Client: One arginine on the target meets aspartates from two different loops of my nanobody. It belongs to a Persicobacter sensor of an ECF-type sigma factor.

The target sequence is: MKRQFITNSIKTIFVLMFCSTIQLSFAQGNNREKIHNYKVAYFTEQLDLSSQDAEVFWPVYNKMNKEAETLRRQMRRLVEDIKTGNYADKEEQGLQEVFELKTREVDIQKKYLSEMAEALDAGIALQVPILEAEFRRKLLKNAENRKRGGSRNK

The starting nanobody is: DVQLVESGGGSVQAGGSLRLSCAASGRTSDIVDVAWFRQAPGKEREFVVAISWNGGDTSYADSVKGRFTISVDNAKDTVYLQMNSLKPEDTAVYYCAALAFFVDFEDFDVYWGLGTQVTVSS

Here is the predicted structure of the unmutated complex.
Amino acid sequence: MKRQFITNSIKTIFVLMFCSTIQLSFAQGNNREKIHNYKVAYFTEQLDLSSQDAEVFWPVYNKMNKEAETLRRQMRRLVEDIKTGNYADKEEQGLQEVFELKTREVDIQKKYLSEMAEALDAGIALQVPILEAEFRRKLLKNAENRKRGGSRNK
Amino acid sequence: DVQLVESGGGSVQAGGSLRLSCAASGRTSDIVDVAWFRQAPGKEREFVVAISWNGGDTSYADSVKGRFTISVDNAKDTVYLQMNSLKPEDTAVYYCAALAFFVDFEDFDVYWGLGTQVTVSS
Repeated sequence: MKRQFITNSIKTIFVLMFCSTIQLSFAQGNNREKIHNYKVAYFTEQLDLSSQDAEVFWPVYNKMNKEAETLRRQMRRLVEDIKTGNYADKEEQGLQEVFELKTREVDIQKKYLSEMAEALDAGIALQVPILEAEFRRKLLKNAENRKRGGSRNK
Repeated sequence: DVQLVESGGGSVQAGGSLRLSCAASGRTSDIVDVAWFRQAPGKEREFVVAISWNGGDTSYADSVKGRFTISVDNAKDTVYLQMNSLKPEDTAVYYCAALAFFVDFEDFDVYWGLGTQVTVSS
């Protein structure tokens, strides 16, 4: 629901939007939890993780994802700035920034996949990128229409 | 949020070709994968093909391998589906779907277009 309606008081607007937004936020939060739980179940099964292995795997994997998410946000901002012309007359600088971010992406993968290989085994670490791609495709293949308000401006 | 608009549908005789487009707008930098689905009357919606937003990774349903080709043009934020050697069984409403990151979360959301009709006559 995109109803930025009365902004004279953020609290007042939050109250009115909160009745609708609280319901949407709770439903959205439940969907995120469901997706996360699905990912955990899928990876645990596909990697054949024992309870003991899972206690080692998930903290490492979660740290890797957190760093990767920060990097994705930085890359997204850089791409948006380039597309909107903010690097006009700075194209060489923009290219170097792209290279730096891509290098960091490789470094993140090398760091954490190596840590997984050392703490568990290289077979598990090697499967992680494959399972990530497969999980994205499972989300798409099993996707249903989000609620009719999900395409907010249907 | 991401909005998707399909186009390129229509009627064609068996053996013919069509090219579908899926134009993305809004927060398109959040997109990681795009897929085409189709739904024939009285049937469940089925997966057809997917591509990563960077264009490197594709997967096709067995029923369309060798006949359909997906591609992405990031300059136009548009995904294309080239459909060749069309069969009456390909008749369906074709939907574009995008898998996108939530900002500041590890999870994904899926956005759908409204669909475009493809009709293949014998």

Consultant: That is Arg137, on a helical surface rich in arginine and lysine. Numbering is sequential along each chain, not by an antibody scheme. Every complex here is a model, and every outcome is a prediction rather than a measurement.

Client: What does Asp33→Glu do in CDR1?

Consultant: Predicted affinity decreases sharply. Asp33 forms salt bridges with the target's Arg136 and Arg137, whereas the variant has no reliable placement. The charge is unchanged, so the extra length probably fits poorly. The starting design remains the incumbent, our best so far.

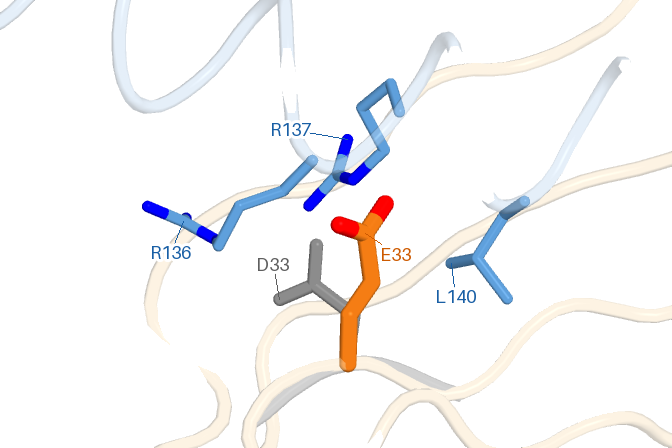
Asp33→Glu on the earlier pose near target Arg136 and Arg137, with the old side chain gray, the new orange and target residues blue. The close-ups each come from a single predicted structure, whose polar contacts are dashed; only those that persist from model to model count as bonds in the text.

Client: And Ala100→Val in CDR3?

Consultant: Predicted binding is essentially unchanged. Neither side chain makes lasting contact with the target, and Ala100 stays.

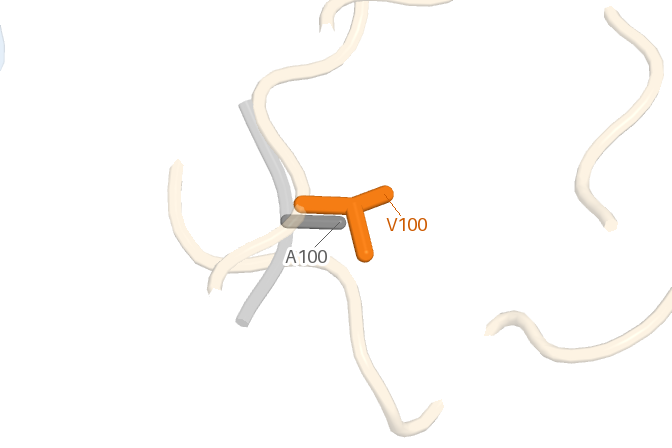
Ala100→Val, with no target residue close enough to draw.

Client: What about Phe105→Tyr, also in CDR3?

Consultant: That swap is expected to help, and it gives a new incumbent. Phenylalanine rests against the target's Arg32, while tyrosine finds no consistent partner. The nanobody repositions, bringing its Val103 against Arg73 and its Glu106 against Arg32, so the benefit may be indirect.

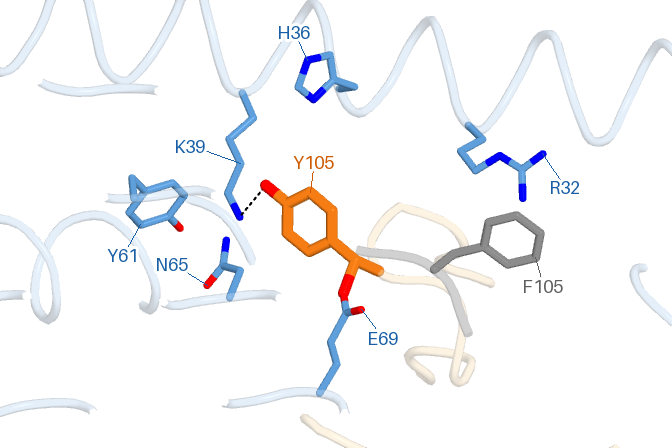
Phe105→Tyr near target Arg32, Asn65 and Glu69.

Client: How do Ser29→Tyr and Val32→Ala in CDR1 fare with Phe102→Ser in CDR3?

Consultant: This variant is predicted to bind more tightly and becomes the incumbent. Ser29 meets the target's Arg76 and Glu80; tyrosine spreads across Arg72, Met75, Arg76 and Val79. Ala32 loosens valine's contact with Arg136, and Ser102 brushes Arg152 where phenylalanine had no regular partner. An aromatic ring suits methionine, valine and arginine stems, but the swaps come together and the docking moves, so none gets sole credit.

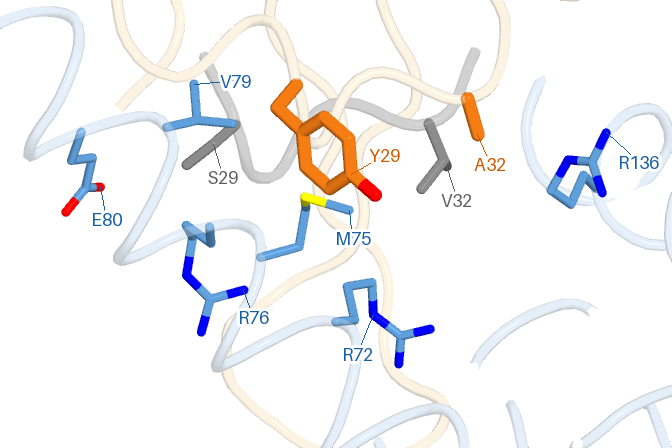
Ser29→Tyr and Val32→Ala with target Arg72, Met75, Arg76, Val79 and Arg136.

Client: Take Asp33→Tyr, with Ser59→Gly in CDR2 and Phe101→Leu in CDR3.

Consultant: Predicted binding is far weaker, with no dependable complex. The swaps remove Asp33's salt bridges, Ser59's hydrogen bond to target Arg137 and the ring lying against target Arg72. Any of these could matter.

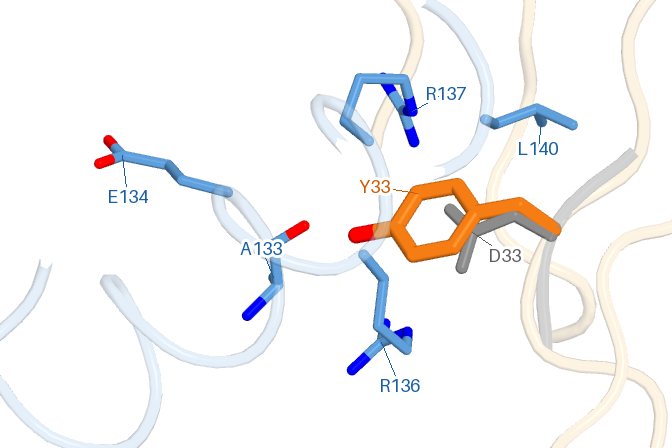
Asp33→Tyr, overlaid on the earlier pose near target Arg136 and Arg137.

Client: Suppose we combine Tyr29→Arg, CDR2's Ile51→Phe and Phe101→Arg.

Consultant: That is computed to be highly unfavorable, and the placement is uncertain. Both rings beside the target's Arg72 become positive charges, which plausibly invites repulsion. Ile51 only grazes Arg137, and the effect of enlarging it cannot be separated out.

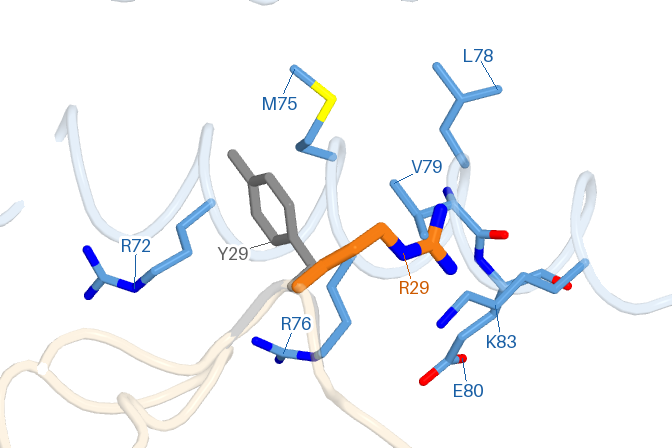
Tyr29→Arg, overlaid on the earlier pose near target Arg72, Met75 and Arg76.

Client: What happens with Asp33→Ser and Phe101→Gly?

Consultant: Predicted affinity decreases steeply, and no convincing arrangement emerges. Serine cannot balance the charge of the target's Arg136 and Arg137, and glycine offers Arg72 no side chain. Either loss could be responsible.

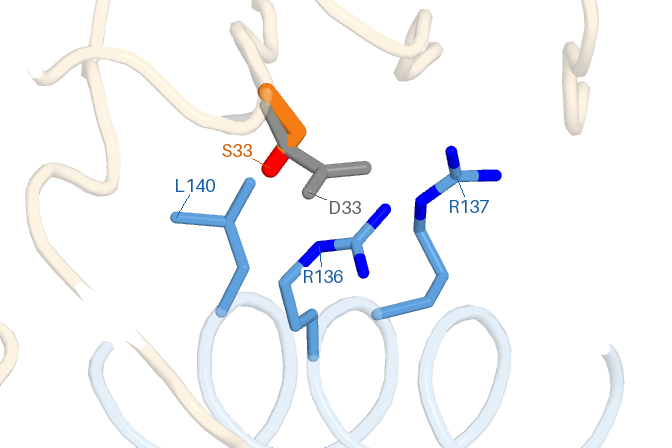
Asp33→Ser, overlaid on the earlier pose near target Arg136 and Arg137.

Client: And Tyr105→Phe with Val110→Thr, both in CDR3?

Consultant: The pair is computed to be about neutral, so the incumbent stays. By now Tyr105 hydrogen-bonds to the target's Asn62 backbone and lies along Asn65, Lys66 and Glu69. Phenylalanine returns to Arg32 and makes a backbone hydrogen bond to Glu69, while the binder's Asp104 loses its Arg32 salt bridge. Threonine, shaped much like valine, keeps the contact with Ala143. Gains and losses may cancel.

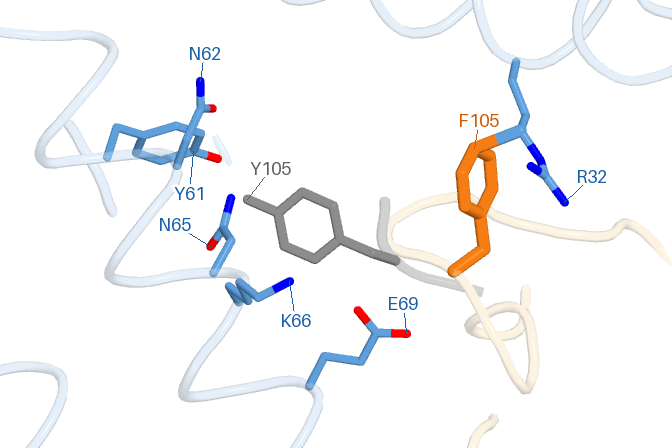
Tyr105→Phe among target Arg32, Asn62, Asn65, Lys66 and Glu69.

Client: How about Tyr29→Arg with Leu99→Ile and Tyr105→Trp in CDR3?

Consultant: These are expected to hurt badly, and the complex cannot be modeled with confidence. Leu99 nestles against the target's Arg136, Leu139 and Leu140, where different branching might fit poorly. Tryptophan adds bulk at a position beside Asn65, and Arg29 again brings positive charge toward arginines. The cause remains unresolved.

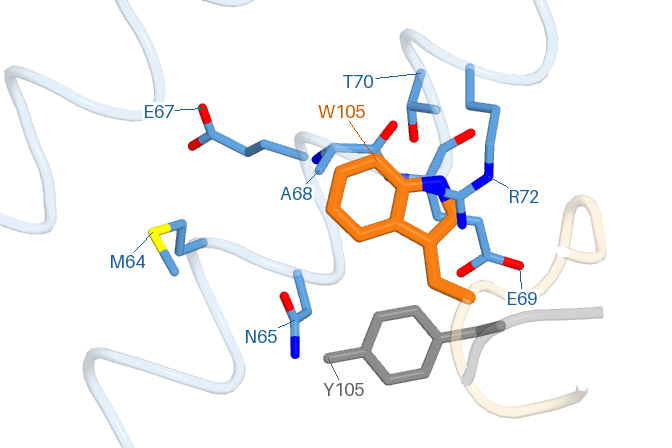
Tyr105→Trp, overlaid on the earlier pose near target Asn65, Glu69 and Arg72.

Client: What of Phe108→Val and Val110→Ala in CDR3?

Consultant: The variant is predicted to bind much more weakly, without a credible docking. Phe108 covers the target's Arg136 and Leu139, and Val110 covers Ala143. Shrinking both probably leaves this largely nonpolar patch underfilled.

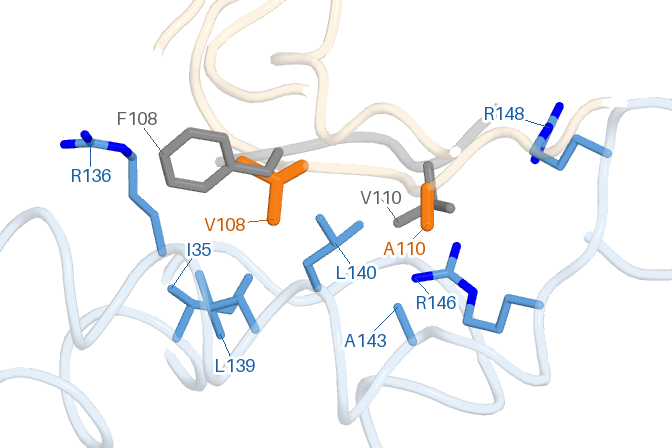
Phe108→Val and Val110→Ala near target Arg136, Leu139 and Ala143.

Client: Consider Tyr29→Val, Leu99→His and CDR3's Val103→Ile.

Consultant: Predicted binding is much weaker, and no trustworthy pose results. Valine lacks the reach of Tyr29's ring, and histidine puts polarity where leucine meets the target's Leu139 and Leu140. Both are plausible costs. Val103 only skims Glu69, so its contacts say little.

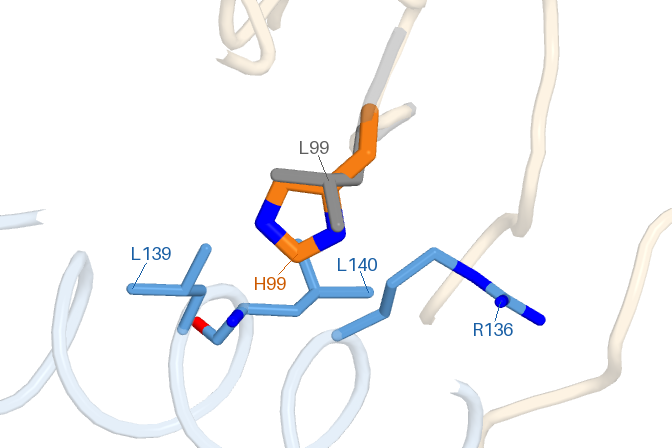
Leu99→His, overlaid on the earlier pose near target Arg136, Leu139 and Leu140.

Client: And Asp30→Met in CDR1 with Glu106→Tyr in CDR3?

Consultant: Predicted affinity decreases greatly. Asp30's salt bridge to the target's Arg76 disappears, and methionine finds no replacement. Glu106 lightly touches Ile35, His36 and Lys39, whereas tyrosine settles against Arg32 and Glu69 as the binder moves. The new contacts apparently fail to offset shedding two acids against a basic surface.

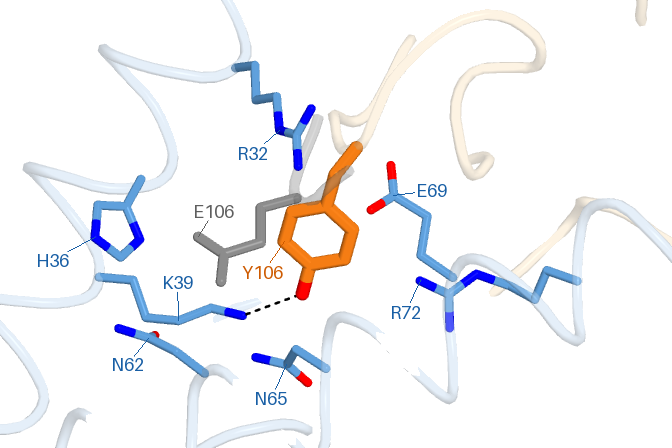
Glu106→Tyr near target Arg32, His36, Lys39 and Glu69.

Client: What comes of Tyr29→Gly with CDR3's Phe108→Tyr and Asp109→Glu?

Consultant: Together they are computed to be strongly unfavorable. Gly29 gives up the ring's contacts along the target helix, and Glu109 loses aspartate's salt bridge to Arg152. Tyr108 still meets Arg136 and Leu139, but in the altered pose the binder's Asp104 leaves Arg32. The missing ring is a reasonable suspect, though its effect is not isolated.

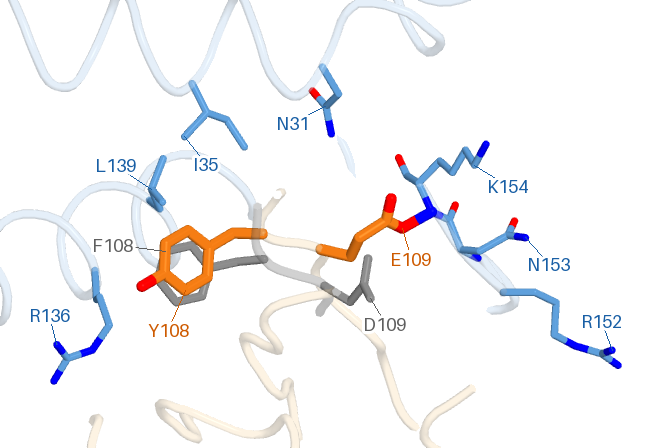
Phe108→Tyr and Asp109→Glu near target Arg136, Leu139 and Arg152.

Client: What if Asp33→Gln accompanies Glu106→Tyr?

Consultant: They are expected to hurt severely, leaving the binding mode undetermined. Glutamine cannot make Asp33's salt bridges to the target's Arg136 and Arg137. Tyr106 also appears in an earlier variant with much weaker predicted binding, so either swap may contribute.

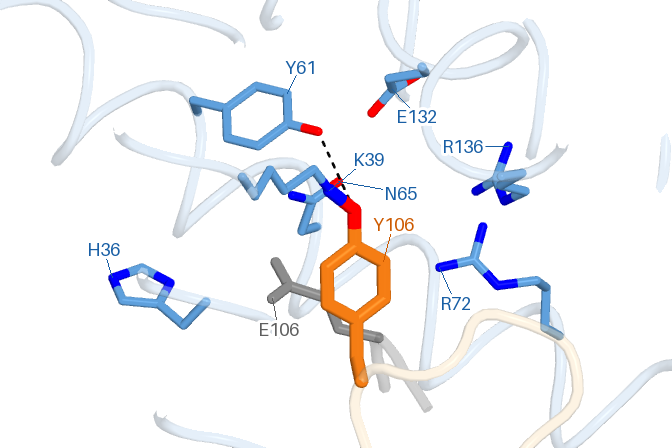
Glu106→Tyr, overlaid on the earlier pose near target His36, Lys39 and Arg72.

Client: And Phe101→Met with Asp109→Glu?

Consultant: Predicted affinity increases, making this the incumbent. Phe101 leans on the target's Arg72; Met101 instead reaches Leu139 and makes a backbone hydrogen bond to Arg76. Glu109 again forfeits the Arg152 salt bridge, so that link seems dispensable. With the binder reseated, its Val103 gains a backbone hydrogen bond to Arg72, and its Arg27 no longer crowds the like-charged Arg76. Methionine's flexibility may allow this fit, but neither swap appears alone.

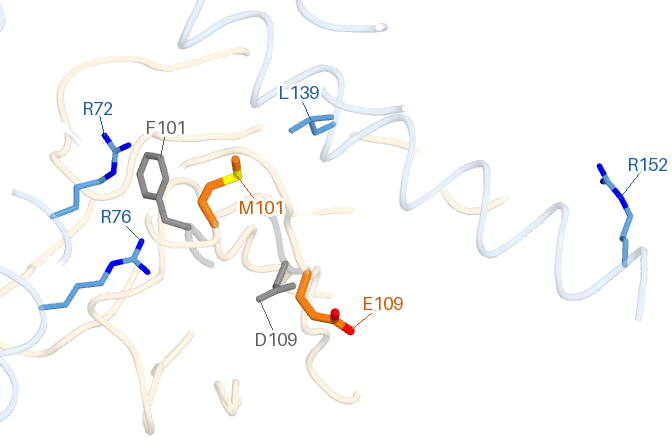
Phe101→Met and Asp109→Glu with target Arg72, Arg76, Leu139 and Arg152.

Client: How does Tyr29→Asp do with Asp57→Gly in CDR2?

Consultant: This variant is predicted to bind far more weakly. Tyr29 now lies over the target's Arg76, Val79 and Glu80, while aspartate scarcely reaches Val79. Gly57 keeps the backbone hydrogen bond to Arg137 but loses the salt bridge. The binder's Arg27 also drifts back toward Arg76. An added acid apparently cannot make up for these losses.

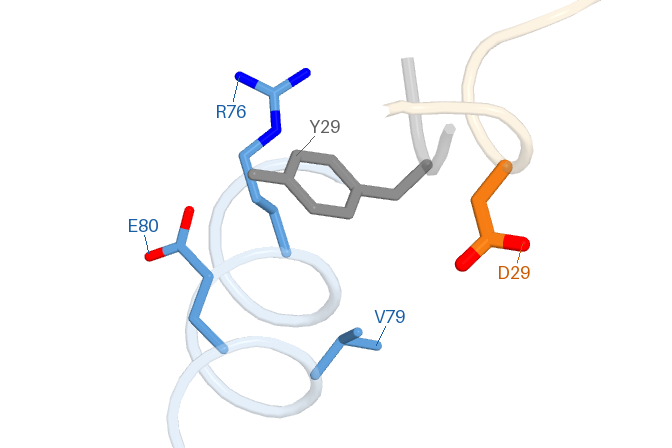
Tyr29→Asp beside target Arg76, Val79 and Glu80.

Client: Which design comes out best overall?

Consultant: The incumbent, carrying Ser29→Tyr, Val32→Ala, Phe101→Met, Phe102→Ser, Phe105→Tyr and Asp109→Glu. Its predicted binding is far stronger than the starting design's, and its interface is modeled with confidence.

Its sequence is: DVQLVESGGGSVQAGGSLRLSCAASGRTYDIADVAWFRQAPGKEREFVVAISWNGGDTSYADSVKGRFTISVDNAKDTVYLQMNSLKPEDTAVYYCAALAMSVDYEDFEVYWGLGTQVTVSS

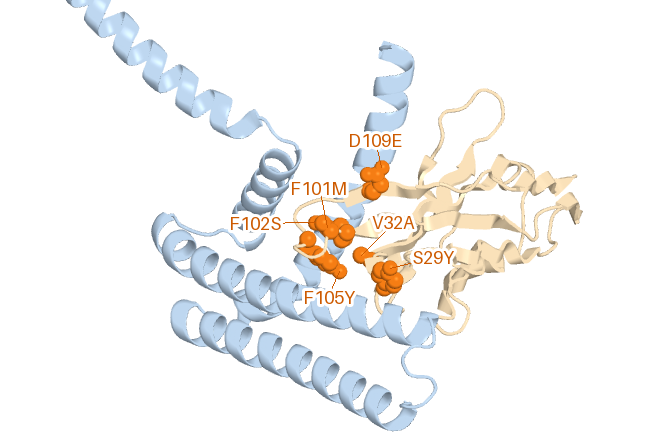
The final complex, target pale blue and binder pale orange, with side chains that differ from the start as orange spheres.

Client: So what does this target want from a binder?

Consultant: The predictions favor well-placed acids facing its arginines. Asp33, pairing with Arg136 and Arg137, is the clearest case, since even glutamate alone is computed to be very unfavorable. The binder's Asp57 and Ser59 also engage Arg137, Asp30 pairs with Arg76, and Asp104 with Arg32.

They also favor nonpolar side chains of the right size: Leu99, Met101, Phe108 and Val110 over the target's Ile35, Leu139, Leu140 and Ala143, plus Tyr29's broad ring across Arg76 and Val79. Either tyrosine or phenylalanine appears workable at binder position 105.

They argue against replacing Asp33, stripping the other arginine-facing acids, adding arginines opposite the target's own, or shrinking the side chains at binder positions 29, 108 and 110. Apart from Asp33, those warnings rest on combined swaps and are less certain for any single position.